Interviewer: We start with a 63-residue minibinder against a transglycosylase SLT domain-containing protein from Psychrobacter.

Target: MRYSQSAGIDPAWAYGIMRQESRFVSSARSNVGASGLMQVMPDTAKYIARNLGETYSASRANSGDTNIRYGTWYMGDILSKLNYQPVLATAGYNAGPNNAKRWQPTYGAIAADQYVESIAFPETRNYVKHVMENATIYSSLLGRSQPISQRMGTIPAAF

Starting binder: QYLSPEQYKELYSNFKQIDRQMEKKLKEENGDDDDDDDDDNKFDPKLFLKANKEFSDLIDLLN

This is the structural model for those sequences.
Amino acid sequence: MRYSQSAGIDPAWAYGIMRQESRFVSSARSNVGASGLMQVMPDTAKYIARNLGETYSASRANSGDTNIRYGTWYMGDILSKLNYQPVLATAGYNAGPNNAKRWQPTYGAIAADQYVESIAFPETRNYVKHVMENATIYSSLLGRSQPISQRMGTIPAAF
Amino acid sequence: QYLSPEQYKELYSNFKQIDRQMEKKLKEENGDDDDDDDDDNKFDPKLFLKANKEFSDLIDLLN
Repeated sequence: MRYSQSAGIDPAWAYGIMRQESRFVSSARSNVGASGLMQVMPDTAKYIARNLGETYSASRANSGDTNIRYGTWYMGDILSKLNYQPVLATAGYNAGPNNAKRWQPTYGAIAADQYVESIAFPETRNYVKHVMENATIYSSLLGRSQPISQRMGTIPAAF
Repeated sequence: QYLSPEQYKELYSNFKQIDRQMEKKLKEENGDDDDDDDDDNKFDPKLFLKANKEFSDLIDLLN
């Protein structure tokens, strides 16, 4: 069964996450159980499988085909929950969508680089910077250069 | 199921090679004047465009 509703995943962003998560090593595993090119955690894979109407299987979730399918589905899911804002979604992919929301401003929009510098977790802060840099360089190689600040944009206030 | 195992291996290998090329480009932008004459690290726009097309098609197919 296929759930076909894509959130319009930007290939540069997917590349940026994949480079950051695994450096394109398809057999990558972290010591806490994240696996594959997109480093999907078992609990996240179970969540994804449930939403897709699929039976969870650790061996399938670790396969290259399913790992990319699950990871890109989750990118779209996170985007839809975080205003389709790539910096929010990137923080959400690493630290969970609730943490990304917790760090949003409460009075008005701020520049995304201000949001990134105020992320409480140093790991997540660096993760977002690296993913945005990876995506910006990828786009530059396609002849679609733009400043990283324009890719990152602004962060809306939390509702 | 969406790509053959051989197609996945090629995609991953292409991105690993692109990663080495991106590392070199980042060092050049930071003014690192590394005297590496190895041709394996030269940027290959044909490889990059092929990998990008395959990856974009895969994302569209999967979603």

How does it sit?

Designer: Two helices, joined by an acidic loop, lie against a mostly helical site. On the first, Asp19 and Glu23 form salt bridges with target Arg19 and Arg23. On the second, Phe55 rests against target Pro11, Ala14, Tyr15 and Met18, and Phe48 against target Tyr138, Leu141 and Leu142. All structures and binding effects here are computed, not measured.

Interviewer: Take the binder mutations Phe15Ala + Met22Glu + Leu26Glu. The old side chains touch target Phe24, Tyr15 and Ile137. What happens?

Designer: The variant is predicted to weaken binding. No reliable pose emerges, but trading hydrophobic bulk for a methyl group and acids probably suits this nonpolar surface poorly.

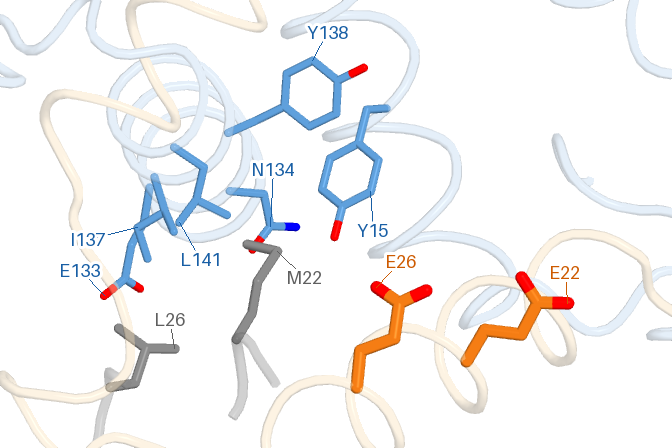
Met22Glu and Leu26Glu overlaid on the earlier pose near target Tyr15 and Ile137, with old side chains gray, new ones orange and target residues blue. Here and below, any dashes link polar atoms that lie close in one sampled model; a bond that most other predictions lack is treated as absent in the text.

Interviewer: And Leu26Ile + Leu61Phe + Asn63Asp? Leu26 meets target Ile137, Leu61 has no steady partner, and Asn63 grazes target Thr72, Trp73 and the N-terminal stretch.

Designer: Predicted affinity decreases. The binder's placement is uncertain, so contacts offer no explanation.

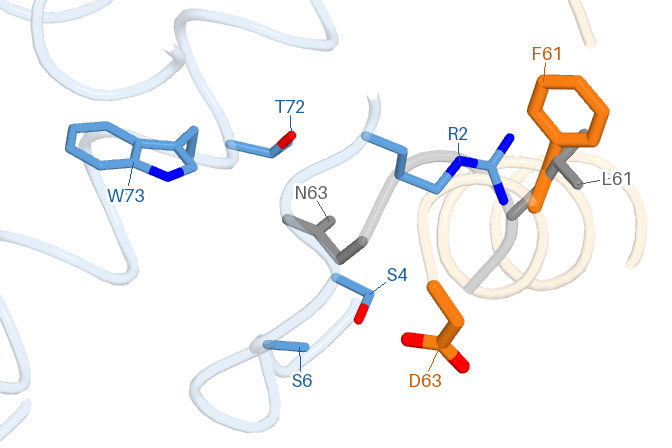
Asn63Asp and Leu61Phe overlaid on the earlier pose near target Thr72 and Trp73.

Interviewer: Leu26Lys + Ser56Thr + Leu62Phe changes residues that touch target Ile137, brush target Pro11, and lie against target Ile68 and Arg69, respectively.

Designer: That is predicted to destabilize the complex, with no dependable pose. A charge beside target Ile137 or a bulkier residue at 62 could be responsible.

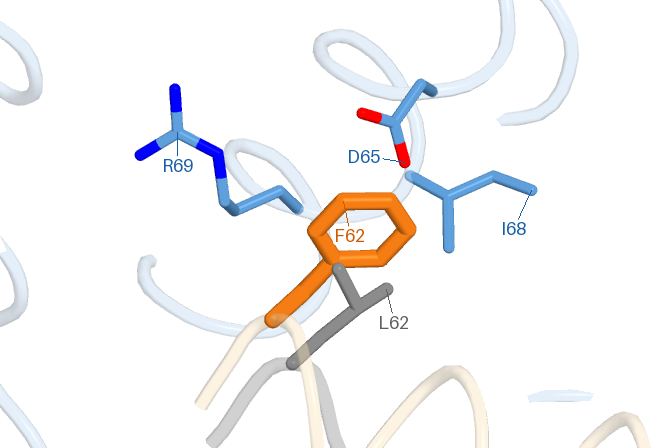
Leu62Phe overlaid on the earlier pose beside target Asp65, Ile68 and Arg69.

Interviewer: What about Ile18Tyr + Met22Gln? Ile18 skims target Tyr15, while Met22 contacts target Tyr15 and Ile137.

Designer: The pair is predicted to impair binding, and the pose is unresolved. Polar glutamine may replace methionine poorly, though the tyrosine could also matter. The starting design remains the incumbent, our best so far.

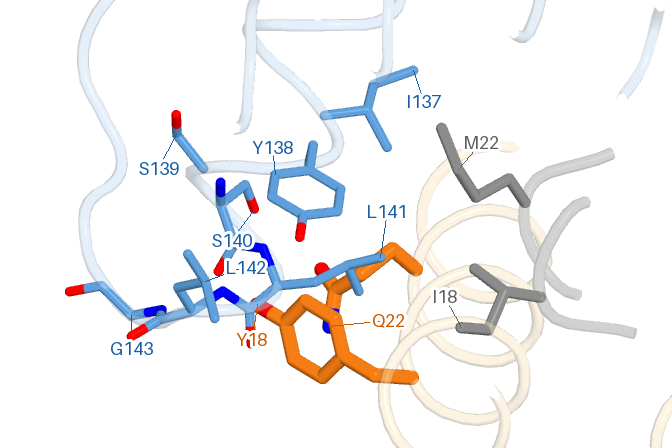
Met22Gln and Ile18Tyr overlaid on the earlier pose near target Ile137, Tyr138 and Leu141.

Interviewer: Next is Glu23Asp + Asn41Glu + Asn52Ala. Glu23 pairs with the target arginines, and Asn41 has no stable contact. Asn52 hydrogen-bonds to target Tyr138 and touches target Leu142.

Designer: Predicted affinity increases greatly, and this becomes the incumbent. Asp23 keeps the salt bridges, Glu41 stays free, and Ala52 rests on target Tyr138 without the hydrogen bond. Binder Tyr8 also reaches target Ile68. Shorter side chains may let the helices seat better, but no single mutation can take the credit.

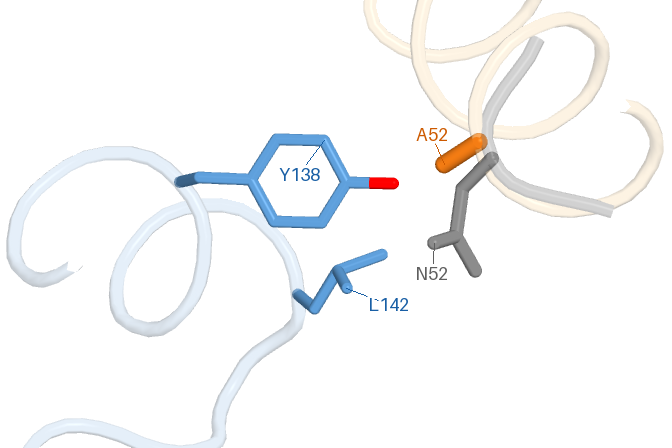
Asn52Ala beside target Tyr138 and Leu142.

Interviewer: How does Phe15Trp + Lys16Leu fare? Both old residues touch target Phe24, and Phe15 also meets target Tyr15.

Designer: It is predicted to weaken binding sharply. Both keep target Phe24, Trp15 reaches target Met18 and Ile68, and binder residues 52 and 56 gain hydrogen bonds to target Tyr138. But binder Tyr8 and Leu58 lose target Ile68, and Phe55 loses target Pro11. The larger ring may displace its neighbors.

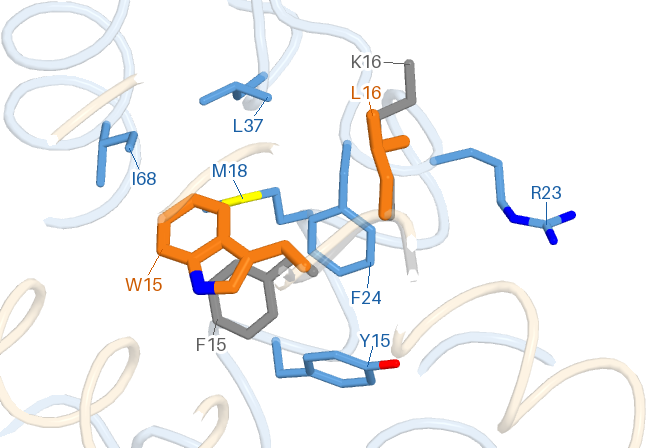
Phe15Trp and Lys16Leu among target Tyr15, Met18, Phe24 and Ile68.

Interviewer: Consider Leu3Phe + Phe55Met. Leu3 has no regular partner, while Phe55 covers target Pro11, Ala14, Tyr15 and Met18.

Designer: Predicted affinity decreases steeply. Phe3 finds no partner either, and Met55 keeps only target Tyr15 and Met18. A flexible chain probably fills that patch less well than a flat ring.

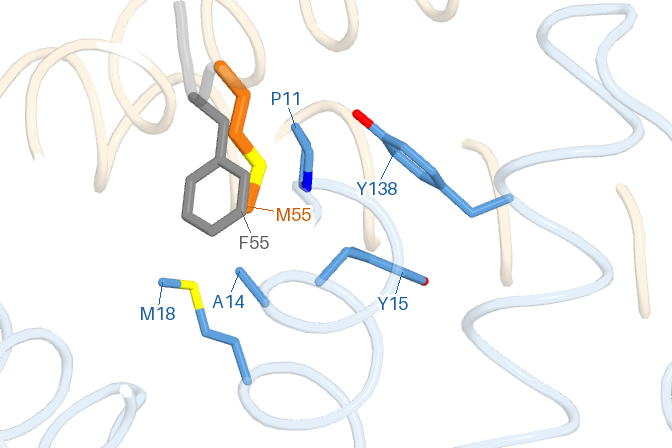
Phe55Met beside target Pro11, Ala14, Tyr15 and Met18.

Interviewer: Then Tyr2His + Lys16Met + Ser56Ala? Tyr2 touches target Asp65 and hydrogen-bonds to target Arg69. Lys16 meets target Phe24, and Ser56 grazes target Pro11.

Designer: These are predicted to destabilize the complex severely. Losing tyrosine's hydrogen bond might contribute, but without a trustworthy pose that is a guess.

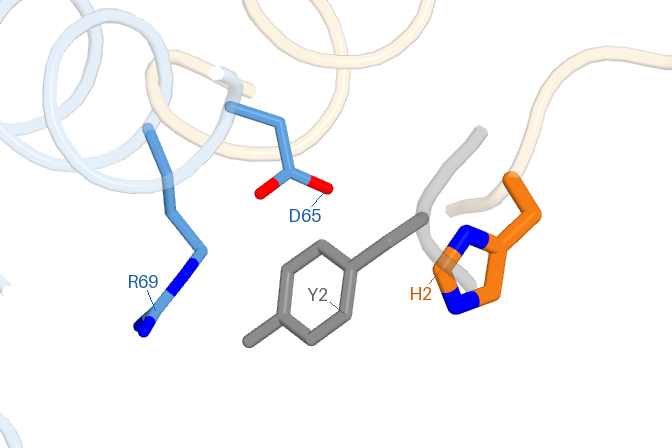
Tyr2His overlaid on the earlier pose near target Asp65 and Arg69.

Interviewer: Now Tyr8Arg + Phe15Asn + Met22Phe. Tyr8 contacts target Leu37, Asp65 and Ile68 and hydrogen-bonds to the target's Gly64 backbone. Phe15 meets target Tyr15 and Phe24, and Met22 target Ile137 and Leu141.

Designer: The variant is predicted to impair binding heavily, and no clear arrangement emerges. Replacing two aromatic residues with polar ones likely removes much of the first helix's packing.

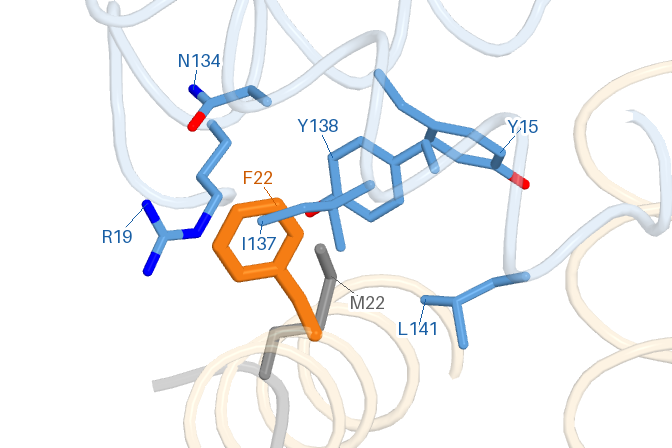
Met22Phe near target Tyr15, Ile137 and Leu141.

Interviewer: What of Phe43Ile + Leu49Trp + Phe55Tyr? Phe43 touches target Leu141, Leu49 brushes target Leu142, and Phe55 occupies its patch by target Ala14.

Designer: Predicted affinity decreases markedly, with the pose in doubt. A hydroxyl may fit that nonpolar patch poorly, though either accompanying mutation could be the cause.

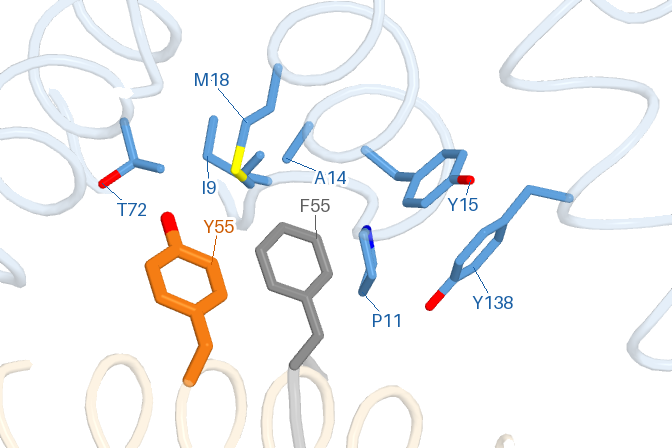
Phe55Tyr overlaid on the earlier pose among target Pro11, Ala14, Tyr15 and Met18.

Interviewer: Lys16Glu + Phe55Glu puts acids at that same patch and at the contact with target Phe24.

Designer: It is predicted to weaken binding greatly, again without a credible pose. Burying a carboxylate is costly, and the results with methionine, tyrosine and glutamate all fit a preference for phenylalanine at 55.

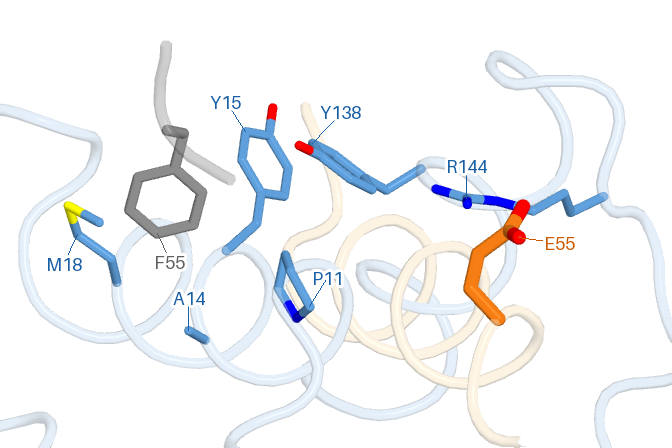
Phe55Glu overlaid on the earlier pose among target Pro11, Ala14, Tyr15 and Met18.

Interviewer: And Tyr2Phe + Lys25Arg + Phe48His? Tyr2 bonds to target Arg69, Lys25 skims target Leu141, and Phe48 lies against target Tyr138, Leu141 and Leu142.

Designer: The set is predicted to destabilize the complex substantially. The placement is unreliable, but smaller, more polar histidine plausibly suits those leucines less well.

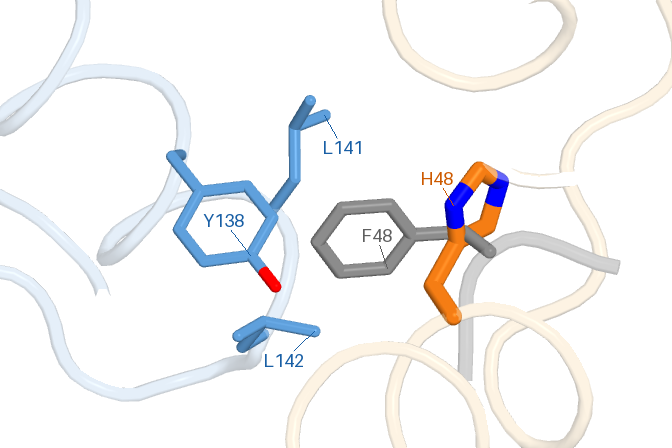
Phe48His beside target Tyr138, Leu141 and Leu142.

Interviewer: Suppose we take Tyr2Phe + Ala52Thr, changing the residues against target Arg69 and Tyr138.

Designer: Predicted affinity decreases considerably. Phe2 still touches target Arg69 but loses the hydrogen bond and target Asp65. Thr52 stays on target Tyr138, while binder Phe15 shifts toward target Met18, Leu37 and Ile68, and Tyr8 loses target Ile68. Either the missing hydroxyl at 2 or extra bulk at 52 could explain it.

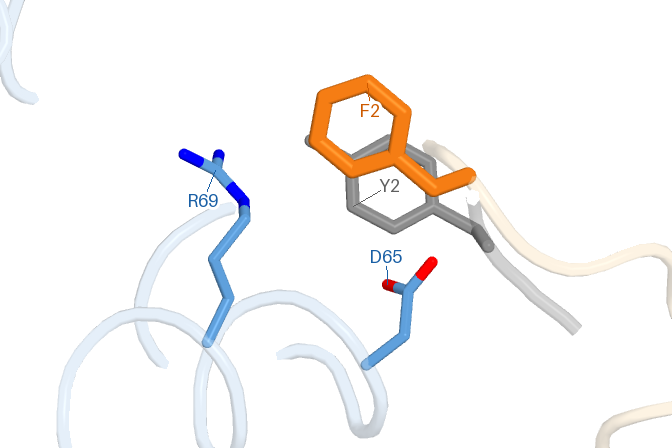
Tyr2Phe beside target Asp65 and Arg69.

Interviewer: What about Tyr2Phe + Tyr8Arg? Both tyrosines contact target Asp65, and Tyr8 also spans target Leu37, Gly64 and Ile68.

Designer: This is predicted to impair binding severely. Arg8 forms a salt bridge with target Asp65 but gives up the ring's other contacts, and Phe2 stays put without its hydrogen bond. The new charge pair apparently cannot cover those losses.

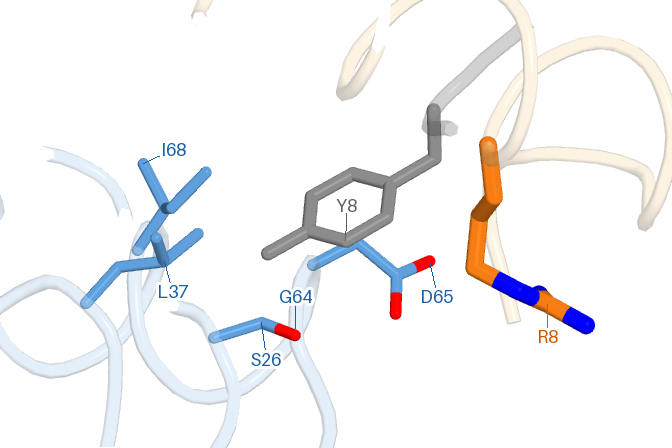
Tyr8Arg near target Leu37, Gly64, Asp65 and Ile68.

Interviewer: Asp35Glu + Asp38Pro alters the binder's loop, where neither residue steadily touches the target.

Designer: The pair is predicted to stabilize the complex and becomes the incumbent. Neither new residue engages the target. Binder Leu62 gains target Thr72, while it and Leu58 leave target Ile68. Proline might restrain the loop, but the contacts don't explain the gain.

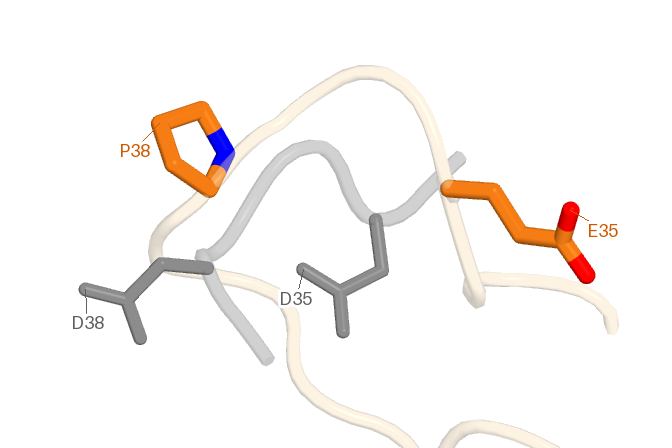
Asp35Glu and Asp38Pro, with the old binder overlaid on the new pose and no target residue near enough to draw.

Interviewer: How about Lys9Arg + Asn14Ala + Asp57Glu? Lys9 only grazes target Asp65, and the others have no lasting contact.

Designer: They are predicted to strengthen binding, giving a new incumbent. Arg9 forms a salt bridge with target Asp65 while Tyr8 stays in place, and binder Phe15 gains target Leu37. Ala14 and Glu57 remain off the interface, but both favor helices more than their predecessors, so the bridge may not be the whole reason.

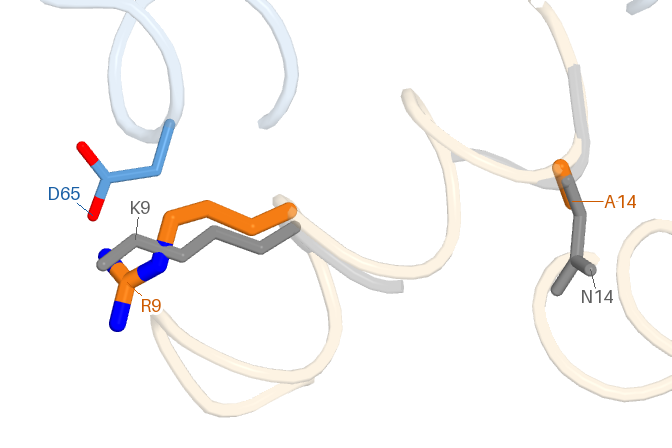
Lys9Arg and Asn14Ala, with target Asp65.

Interviewer: Next, Tyr2His + Leu26Ile + Leu49Arg. In this incumbent Tyr2 has no steady partner, Leu26 skims target Arg19 and Ile137, and Leu49 rests on target Leu142.

Designer: Predicted affinity is essentially unchanged, so the incumbent stays. His2, Ile26 and Arg49 merely brush target Leu52, Arg19 and Leu142, respectively, and binder Asp19 gains packing against target Tyr15. These positions seem peripheral in the current pose.

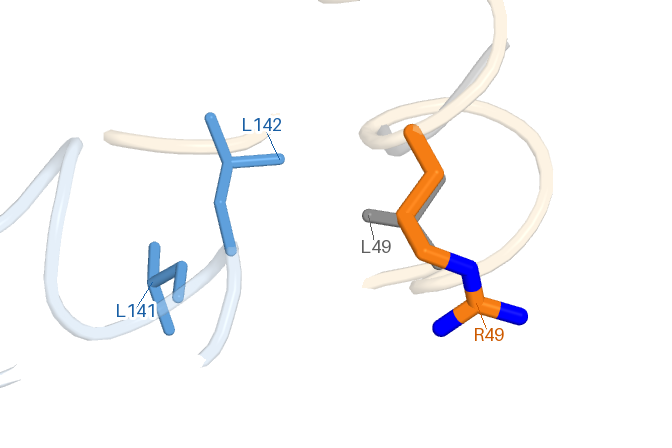
Leu49Arg near target Leu141 and Leu142.

Interviewer: And Tyr8Leu + Arg9His + Leu26Val? Tyr8 lies against target Asp65, Ile68 and Arg69, Arg9 holds its salt bridge, and Leu26 makes only light contact.

Designer: The variant is predicted to weaken binding greatly. Leu8 touches just target Gly64 and Asp65, His9 loses the bridge, and Val26 grazes target Ile137. Binder Tyr12 also leaves target Ile68. Losing ring and charge together probably loosens this end of the helix.

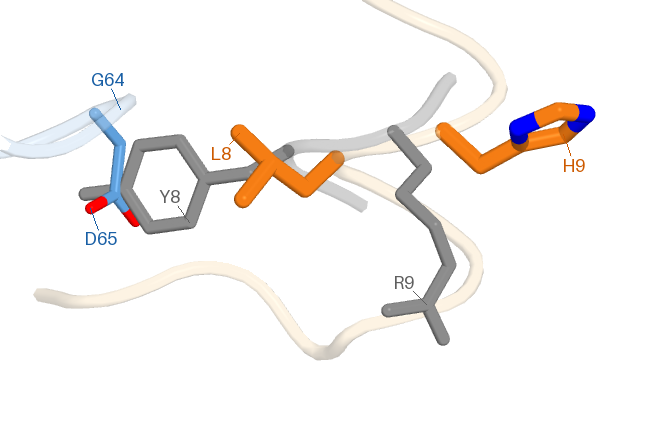
Tyr8Leu and Arg9His near target Gly64 and Asp65, with the old binder overlaid on the new pose.

Interviewer: What does Tyr12Leu + Ile18Tyr + Lys25Phe do? Tyr12 contacts target Leu37 and Ile68, Ile18 target Tyr15 and Tyr138, and Lys25 target Leu141.

Designer: It is predicted to impair binding. The pose shifts: Leu12 keeps only target Leu37, Tyr18 moves to target Leu141, Phe25 has no steady partner, and Arg9's salt bridge disappears. Redistributing bulk along the helix may pull it out of register.

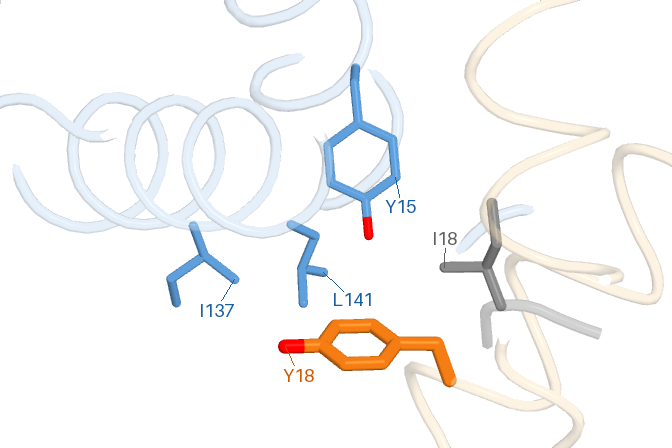
Ile18Tyr near target Tyr15, Ile137 and Leu141, with the old binder overlaid on the new pose.

Interviewer: Which design comes out best overall?

Designer: The one carrying Lys9Arg + Asn14Ala + Glu23Asp + Asp35Glu + Asp38Pro + Asn41Glu + Asn52Ala + Asp57Glu. Its predicted affinity is far above the start's, and its interface is modelled with confidence.

Final binder: QYLSPEQYRELYSAFKQIDRQMDKKLKEENGDDDEDDPDDEKFDPKLFLKAAKEFSELIDLLN

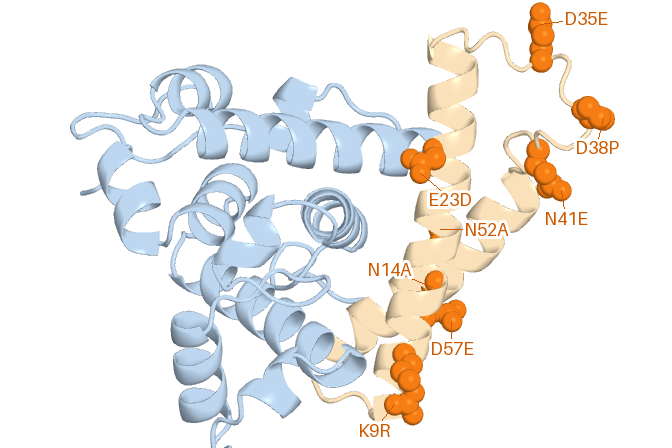
The whole final complex, target pale blue and binder pale orange, with side chains that differ from the start as orange spheres.

Interviewer: So what does this target want from a binder?

Designer: The predictions favor a hydrophobic center with matched charges around it, though grouped mutations leave individual roles uncertain. Keep binder Phe55 over target Pro11, Ala14, Tyr15 and Met18, and Phe48 against target Tyr138, Leu141 and Leu142, with a small residue such as alanine at 52. On the first helix, they favor Tyr8 and Tyr12 around target Ile68, Phe15 near target Met18 and Leu37, and nonpolar Ile18 and Met22 against target Tyr15.

For charges, they favor acids at binder 19 and 23 facing target Arg19 and Arg23, and arginine at 9 facing target Asp65. Avoid putting polar groups into the hydrophobic patches, enlarging side chains that already fit, or giving up an aromatic contact to gain a salt bridge.